# Minibinder design against Ribonuclease 3

The target was Ribonuclease 3 from Okeania sp. SIO2C9, possibly a single domain of it.

Target sequence: MREQLNELLEKISFQDASLLQLALIHRTYLYENPTEVSVDNNRLEFLGDALLNFLSGEYLYRKYQKMTEGEMTQKRSSLVDNQQLAKFTIDLNLGQFILLSKGEESQGGRENNSLLSDAFEAIIGAYYIDYGIEAVRNFLVPIFA

Starting binder sequence: QSLEEIIKELKKELKELLKKAEKADSKEDYWKELAKLIAIAFALIIAKAALKREEKKEEKEEEEQ

Backbone model:
Amino acid sequence: MREQLNELLEKISFQDASLLQLALIHRTYLYENPTEVSVDNNRLEFLGDALLNFLSGEYLYRKYQKMTEGEMTQKRSSLVDNQQLAKFTIDLNLGQFILLSKGEESQGGRENNSLLSDAFEAIIGAYYIDYGIEAVRNFLVPIFA
Amino acid sequence: QSLEEIIKELKKELKELLKKAEKADSKEDYWKELAKLIAIAFALIIAKAALKREEKKEEKEEEEQ
């Protein structure tokens, strides 16, 4: 476990920090700061959602030879539903780094599960752009297990 | 080195990187430090998940005795 963790650390730090910044741009921040940023994280979120559904399904298929499709559907939902993804964002302490409008922040946006879940998906999308599918698989599998 | 010791070390590194990001002199340096911080945060989550699995295995083995 320790040596696997060290190898992972060498490969999961963003090589392009601008991808991390992009993943943390909520749409309300773009609306308030259109001269500072030109895009929000929604396209990365879209990509990350697809990756999480694929990689969680792949993980379950490979790991559990006797699990039925119905059981796989239920388990996948628990691995990648909004509540679980928001929990990852909270456990990573990433909520404080999301770029929000002042209005969204004052309304409790940093504690909103949907917003936190979207940020996690966007980060996964950004890691994919930076490192490719195998790197993303290698760090997600320990989290799914 | 135990998972508990690894978790303690990762928490310490996380705090140090947070301080560096808060003291960054440029936006570029801020995002570079934040990228390192997020990598440590991922490692911390993985280590905590592994610790929970070890504790559940120990509880199950005690019940089967």
């Amino acid at each position: 476990m320790r040596e696997q963790l060290n190898e992972l650390l060498e490969k999961i730090s963003f090589q392009d920090a601008s991808l991390l910044q992009l993943a943390l741009i909520h749409r309300t921040y773009l609306y308030e700061n259109p001269t500072e940023v030109s895009v929000d994280n929604n396209r990365l979120e879209f990509l990350g959602d697809a990756l999480l559904n694929f990689l969680s399904g792949e993980y379950l298929y490979r790991k559990y030879q006797k699990m039925t499709e119905g059981e796989m559907t239920q388990k996948r939902s628990s691995l990648v539903d909004n509540q679980q993804l928001a929990k990852f964002t909270i456990d990573l302490n990433l909520g404080q780094f999301i770029l929000l409008s002042k209005g969204e922040e004052s309304q409790g946006g940093r504690e909103n599960n949907s917003l936190l879940s979207d940020a996690f998906e966007a980060i996964i999308g950004a890691y994919y752009i930076d490192y490719g599918i195998e790197a993303v698989r290698n760090f997600l599998v320990p989290i799914f297990a | 080195q135990s998972l508990e010791e690894i978790i303690k070390e990762l928490k310490k590194e996380l705090k140090e990187l947070l301080k560096k990001a808060e003291k960054a002199d440029s936006k570029e340096d801020y995002w570079k430090e934040l990228a390192k911080l997020i990598a440590i945060a991922f490692a911390l989550i993985i280590a905590k998940a592994a610790l929970k699995r070890e504790e559940k295995k120990e509880e199950k083995e005690e019940e089967e005795q």

All structures and binding outcomes here were predicted by computation, not measured.

## 1. Ala41 to Met

Changing Ala41 to Met lowered predicted binding. This residue, on the binder's second helix, lay against the target's Leu92. Methionine kept that contact and reached the target's Phe97, but binder Trp31 lost target Leu20. The longer side chain may have disturbed the fit.

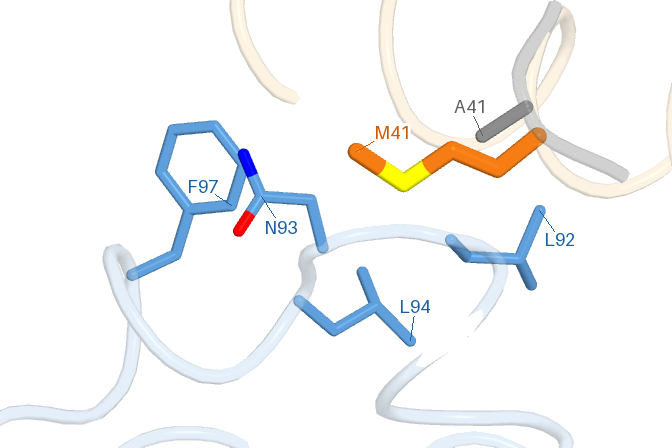
Ala41 to Met near Leu92 and Phe97, with the old side chain gray, the new one orange and target residues blue. Each close-up shows one of several predicted models, with close polar atoms joined by dashes; some don't hold up in repeat predictions, and the text doesn't count them.

## 2. Arg53 to Ile

The modelled interaction suffered badly with Arg53 to Ile. Late in the second helix, arginine had rested on the target's Ala145 and hydrogen-bonded to its backbone. Isoleucine's side chain cannot make that bond, and the variant had no reliable placement, suggesting a lost anchor.

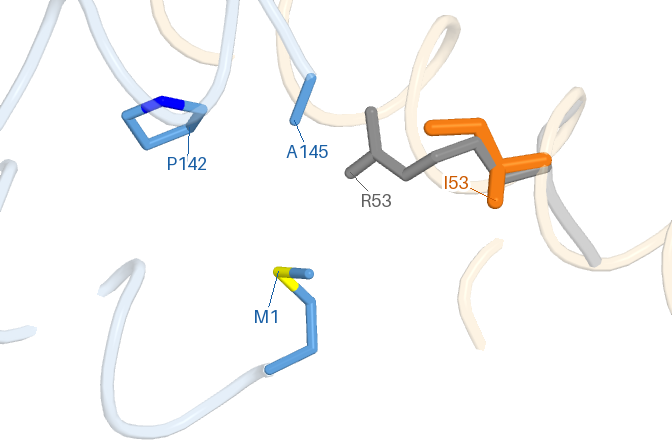
Arg53 to Ile, overlaid on the earlier pose, near target Pro142 and Ala145.

## 3. Ala41 to Arg and Ile45 to Met

The variant with Ala41 to Arg and Ile45 to Met was predicted to bind worse. Arginine added the target's Asn93 to its Leu92 contact, while methionine, a turn along, traded target Asp91 for Phe88 and Ile143. Binder Leu18 and Phe42 lost target Phe97 and Ile123, respectively. Either mutation could have been responsible.

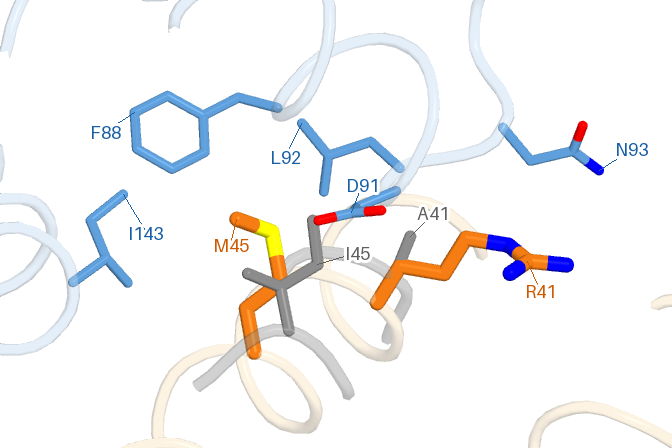
Ala41 to Arg and Ile45 to Met near target Phe88, Leu92, Asn93 and Ile143.

## 4. Lys32 to Met and Ala39 to Leu

With Lys32 to Met and Ala39 to Leu, predicted binding weakened sharply. Lysine had only grazed the target's Ala17, whereas alanine had sat against its Ile12 and Ser13. No dependable complex emerged. Leucine may have crowded that spot, though it was not tested alone.

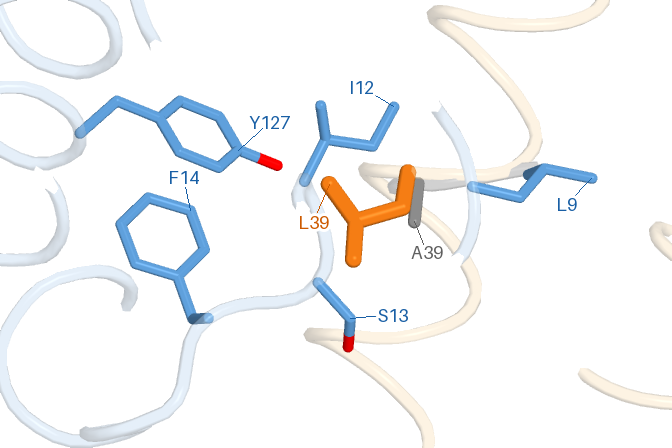
Ala39 to Leu, overlaid on the earlier pose, near target Ile12, Ser13 and Phe14.

## 5. Leu34 to Val and Phe42 to Met

Changing Leu34 to Val and Phe42 to Met raised predicted binding. The shorter valine kept the target's Phe97 and gave up Leu20. Methionine retained target Ile12, Tyr127 and Phe139, dropped Leu92, Phe120 and Ile123, and gained Phe14, which binder Ile38 now also reached.

Smaller hydrophobic side chains, including a flexible one in place of a rigid ring, may have let the second helix settle more comfortably. Neither mutation could be credited alone, and both were carried forward in the running best.

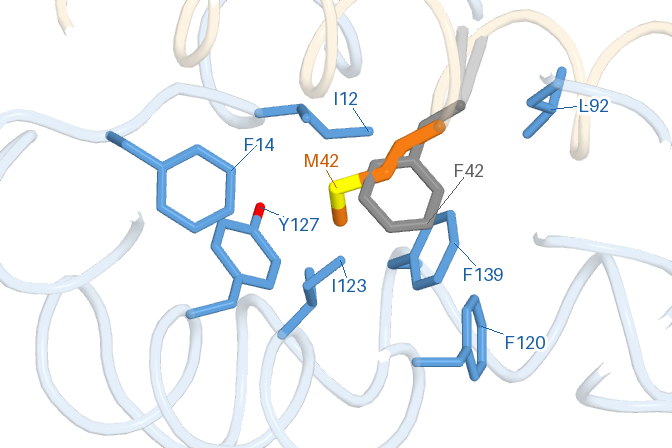
Phe42 to Met among target Ile12, Phe14, Tyr127 and Phe139.

## 6. Ala41 to Pro

The predicted interaction suffered heavily with Ala41 to Pro. Contact with the target's Leu92 survived, but binder Met42 lost target Phe14, Ile46 lost target Phe139, and Arg53 lost its hydrogen bond to the target's Pro142 backbone. Proline lacks the amide hydrogen a helix needs and probably distorted this one.

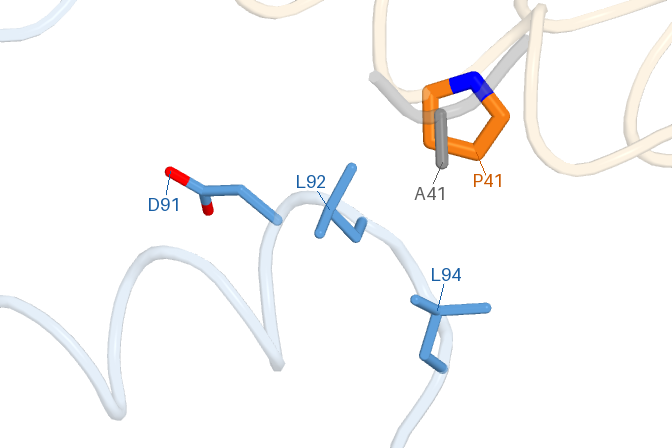
Ala41 to Pro beside target Asp91, Leu92 and Leu94.

## 7. Lys27 to Asn and Ala41 to Val

The variant carrying Lys27 to Asn and Ala41 to Val bound worse in the prediction. Early in the second helix, lysine's salt bridge to the target's Glu36 gave way to a faint contact with Gln21. Valine stayed on target Leu92, but its neighbour Met42 lost target Ile12 and Phe14. The missing charge, the branched side chain or both could have mattered.

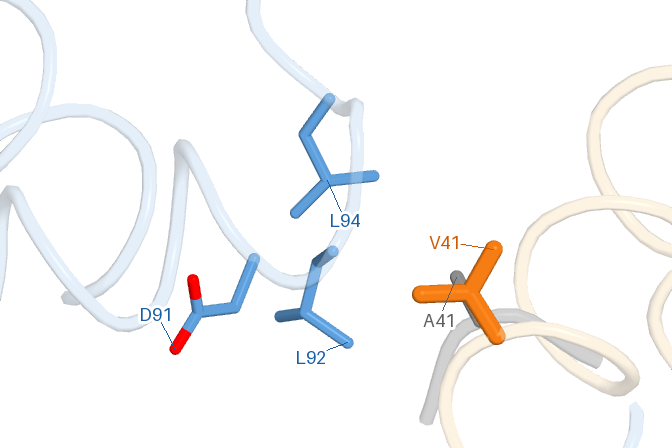
Ala41 to Val beside target Asp91, Leu92 and Leu94.

## 8. Leu44 to Trp and Ile45 to Asp

With Leu44 to Trp and Ile45 to Asp, computed binding weakened greatly. Both original residues had touched the target's Leu92, and isoleucine had also covered Phe88 and Ile143. Tryptophan found no lasting contact, while aspartate brought a negative charge close to target Asp91. Lost hydrophobic packing and repulsion plausibly both contributed.

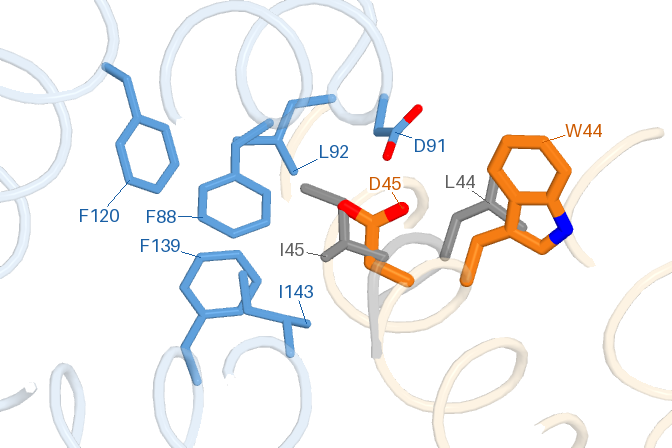
Leu44 to Trp and Ile45 to Asp near target Phe88, Asp91, Leu92 and Ile143.

## 9. Val34 to Ser

Changing Val34 to Ser cut predicted binding steeply, leaving the binder without a well-defined position. Valine, like leucine before it, had leaned on the target's Phe97. Small, polar serine was probably a poor partner for that aromatic ring.

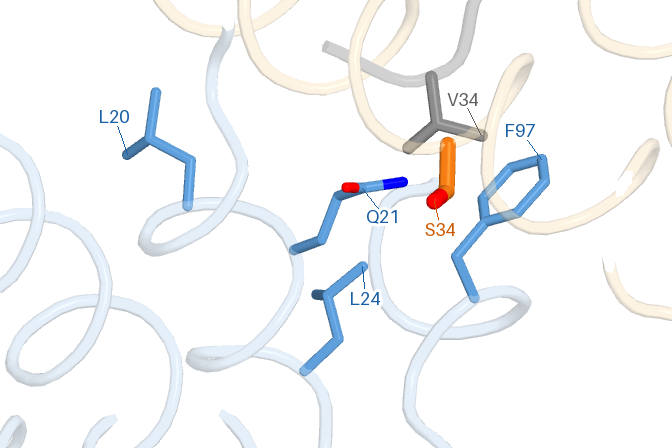
Val34 to Ser near target Leu20 and Phe97.

## 10. Tyr30 to Phe and Ala49 to Lys

The modelled interaction suffered with Tyr30 to Phe and Ala49 to Lys. Both second-helix positions had been marginal to the interface. Phenylalanine now sat against the target's Phe97, and lysine hydrogen-bonded to the backbone of its Ile143 and Ala145. However, binder Ile38 and Met42 both lost target Phe14, which may have outweighed those gains.

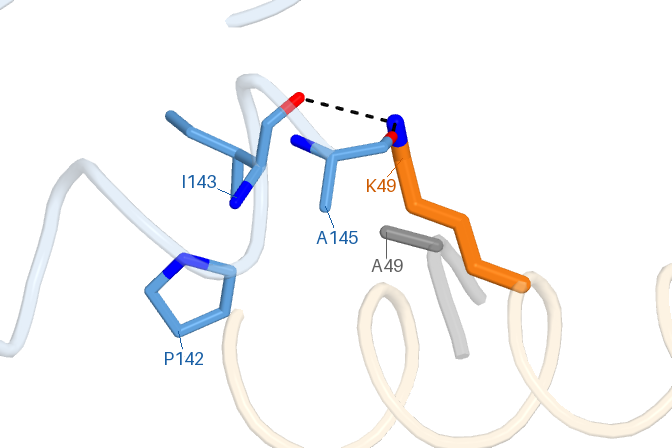
Ala49 to Lys near target Pro142, Ile143 and Ala145.

## 11. Ala41 to Gln

The Ala41 to Gln variant was expected to bind worse. Glutamine still met the target's Leu92, but binder Ile38 and Met42 lost target Phe14, and Ile45 lost target Ile143. A longer, polar side chain seemed to unsettle the surrounding hydrophobic packing.

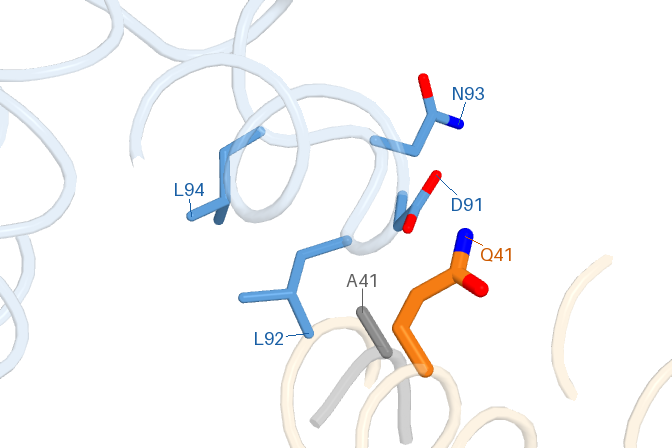
Ala41 to Gln beside target Leu92, Asn93 and Leu94.

## 12. Ile6 to Lys

With Ile6 to Lys, predicted binding improved. On the binder's first helix, this position switched from the target's Leu5 to Leu9. Binder Leu3 gained target Arg2, and Ala39 gained target Ser13 and Phe14. Lysine's hydrocarbon stem can lie against a leucine while its charge stays in water, which may have suited this site. The mutation joined the running best.

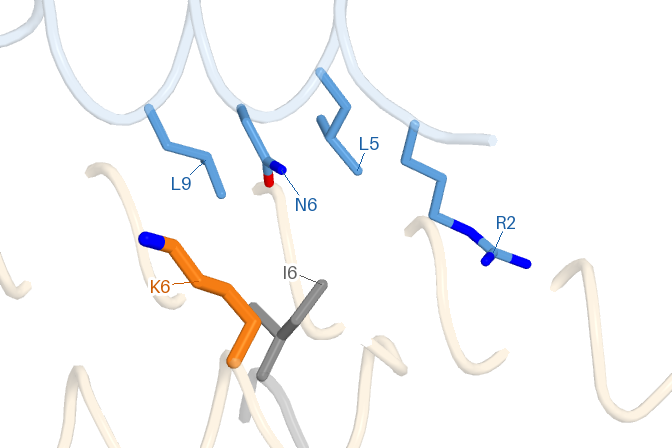
Ile6 to Lys near target Arg2, Leu5 and Leu9.

## 13. Ala41 to Ser

Changing Ala41 to Ser reduced predicted binding. Alanine by now touched the target's Leu92 and Leu94. Serine gave up Leu94 and hydrogen-bonded to target Asn93 and the Leu92 backbone, while binder Ile38 lost target Phe14. Small size was apparently not enough: the new bonds may not have repaid the cost of taking a hydroxyl out of water.

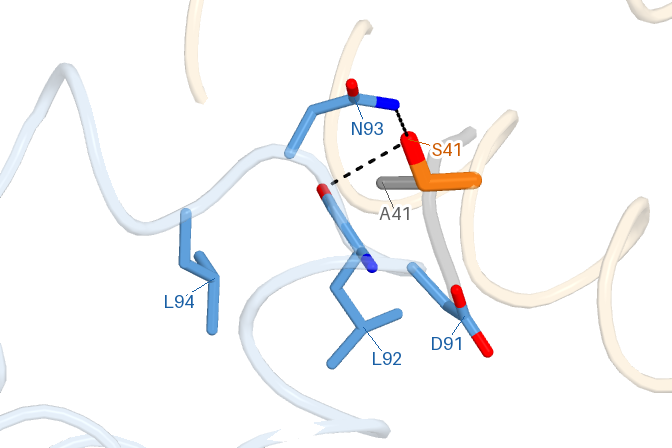
Ala41 to Ser beside target Leu92, Asn93 and Leu94.

## 14. Ile38 to Val and Ala39 to Gly

The predicted interaction was essentially unaffected by Ile38 to Val and Ala39 to Gly. Valine held the target's Phe14 and Leu20 but no longer reached Ile123. Glycine merely brushed target Ile12 and Ser13, where alanine had fitted closely. This mid-helix pair seemed to tolerate trimming, but the mutations were not kept.

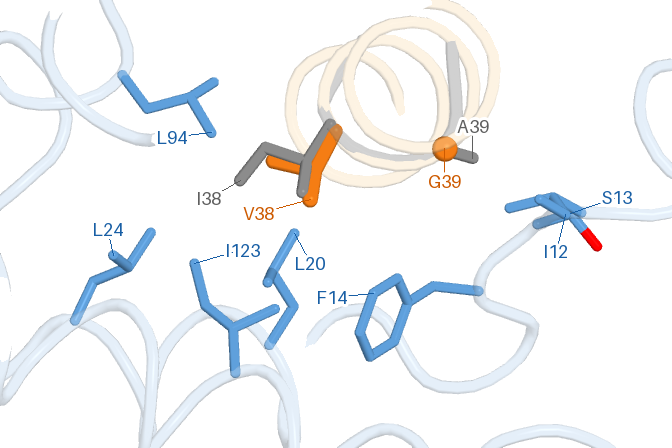
Ile38 to Val and Ala39 to Gly near target Ile12, Phe14, Leu20 and Ile123.

## 15. Ala41 to Arg

The variant with Ala41 to Arg alone was predicted to bind much worse. Arginine kept the target's Leu92 but exchanged Leu94 for Asn93, and binder Ala35 and Leu37 lost target Ala17 and Phe97, respectively. Like the earlier replacements, it suggested a snug site best filled by a small, nonpolar, helix-friendly residue.

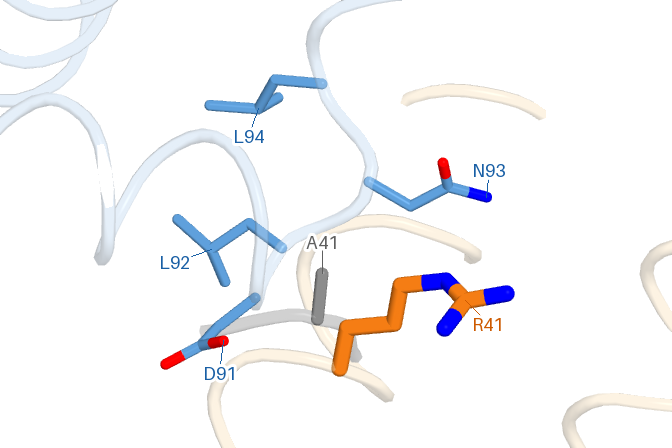
Ala41 to Arg beside target Leu92, Asn93 and Leu94.

## 16. Lys32 to Ile and Ala39 to Tyr

With Lys32 to Ile and Ala39 to Tyr, modelled binding weakened severely. Isoleucine, like lysine, only skimmed the target. Tyrosine left target Ser13 and Phe14 for Tyr127 and Tyr131, while binder Met42 lost target Ile12 and Ile38 lost target Phe14. Bulk at position 39 probably displaced the helix, although both variants that enlarged it also changed Lys32.

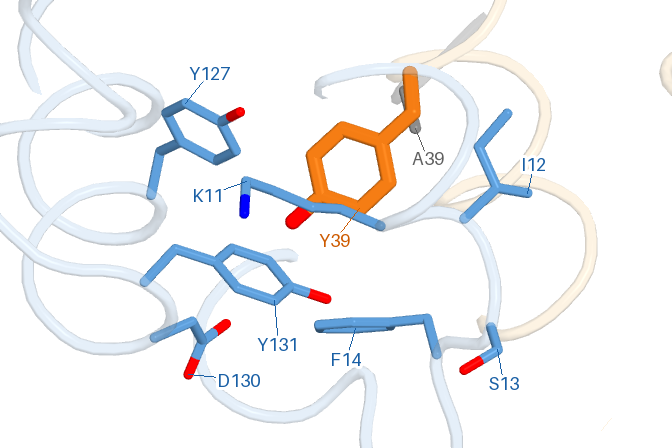
Ala39 to Tyr near target Ile12, Phe14, Tyr127 and Tyr131.

## 17. Ala35 to Glu

Changing Ala35 to Glu sent predicted binding far down. This second-helix alanine had faced the target's Ala17. Glutamate instead pressed against target Phe14 and Leu20, and binder Ile38 and Ala39 both lost Phe14. It likely crowded a hydrophobic patch that offered nothing to balance its charge.

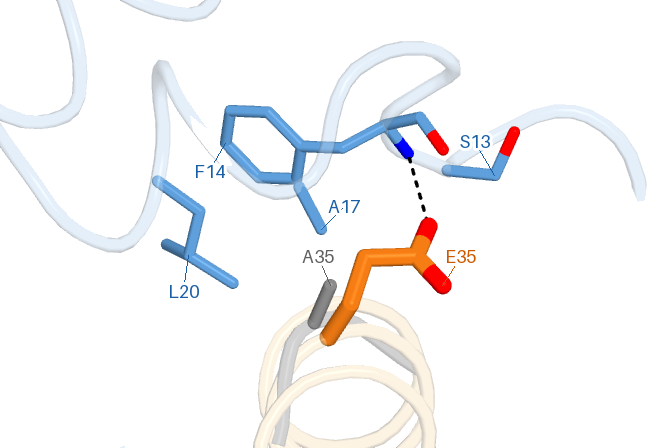
Ala35 to Glu near target Phe14, Ala17 and Leu20.

## 18. Ile38 to Phe

The computed interaction suffered with Ile38 to Phe. The ring kept the target's Phe14 and Ile123, left Leu20, and reached Leu92, Leu94 and Tyr127. Meanwhile binder Ala35 lost target Ala17, and Ala39 lost target Phe14. Since valine had been tolerated here alongside Gly39, excess bulk was the likely problem.

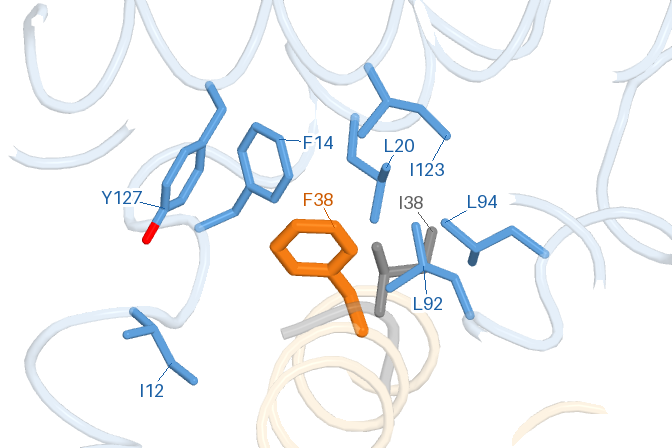
Ile38 to Phe among target Phe14, Leu92, Leu94, Ile123 and Tyr127.

## 19. Leu3 to Pro and Leu10 to Met

The variant with Leu3 to Pro and Leu10 to Met, both in the first helix, was predicted to bind worse. Proline made only glancing contact with the target's Arg2, on which leucine had rested, and binder Glu54 lost its salt bridge to that arginine. Methionine grazed target Leu9, where leucine had made no stable contact. A looser hold on Arg2 may explain the decline, though neither mutation was isolated.

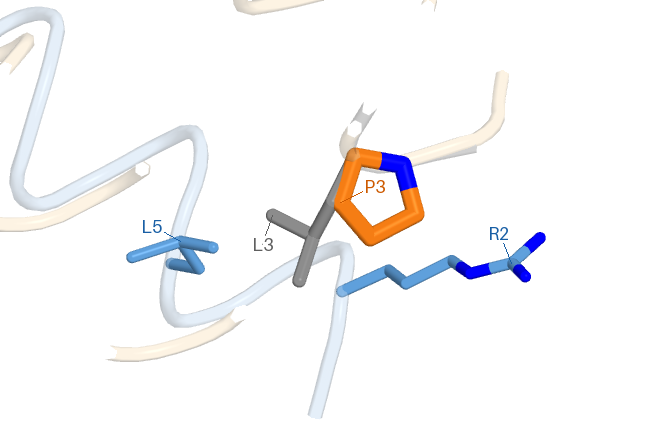
Leu3 to Pro near target Arg2 and Leu5.

## Final design

The best design was variant 12, carrying Ile6 to Lys, Leu34 to Val and Phe42 to Met. It was predicted to bind far better than the starting binder, with a confidently modelled interface.

Final sequence: QSLEEKIKELKKELKELLKKAEKADSKEDYWKEVAKLIAIAMALIIAKAALKREEKKEEKEEEEQ

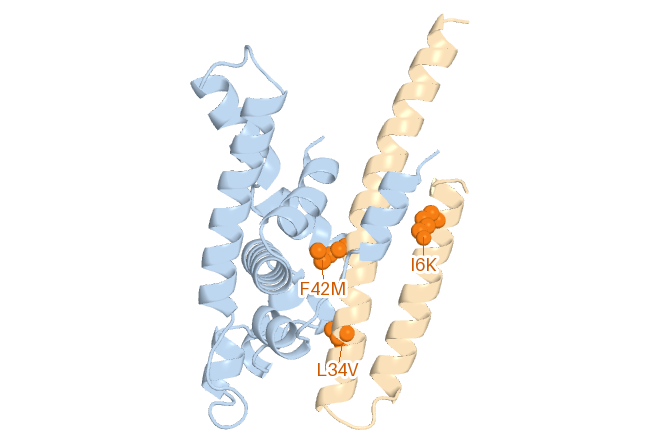
The final complex, with the target pale blue, the binder pale orange and side chains that differ from the start as orange spheres.

## What the predictions favored

The predictions favored a hydrophobic face on the binder's second helix, with side chains of moderate size. Val34 and Leu37 covered the target's Phe97, Ile38 and Met42 flanked its Phe14, Leu44 and Ile45 lay on its Leu92, and Ile46 met its Leu9 and Phe139. Trp31 added packing against target Leu24 and Leu99.

Between these, the models preferred small residues: alanine at binder positions 35 and 41, and probably alanine or glycine at 39. Charged residues suited the margins, with Lys6 along target Leu9, Lys27 and Glu54 paired with target Glu36 and Arg2, and Arg53 bonding to the target's backbone.

The predictions argued against proline within the second helix, bulk at binder positions 38 or 41 and probably 39, polar groups at 34, 35 or 41, isoleucine at 53, and probably an acid near the target's Asp91. New contacts often came with weaker predicted binding when existing packing, especially around the target's Phe14, was lost.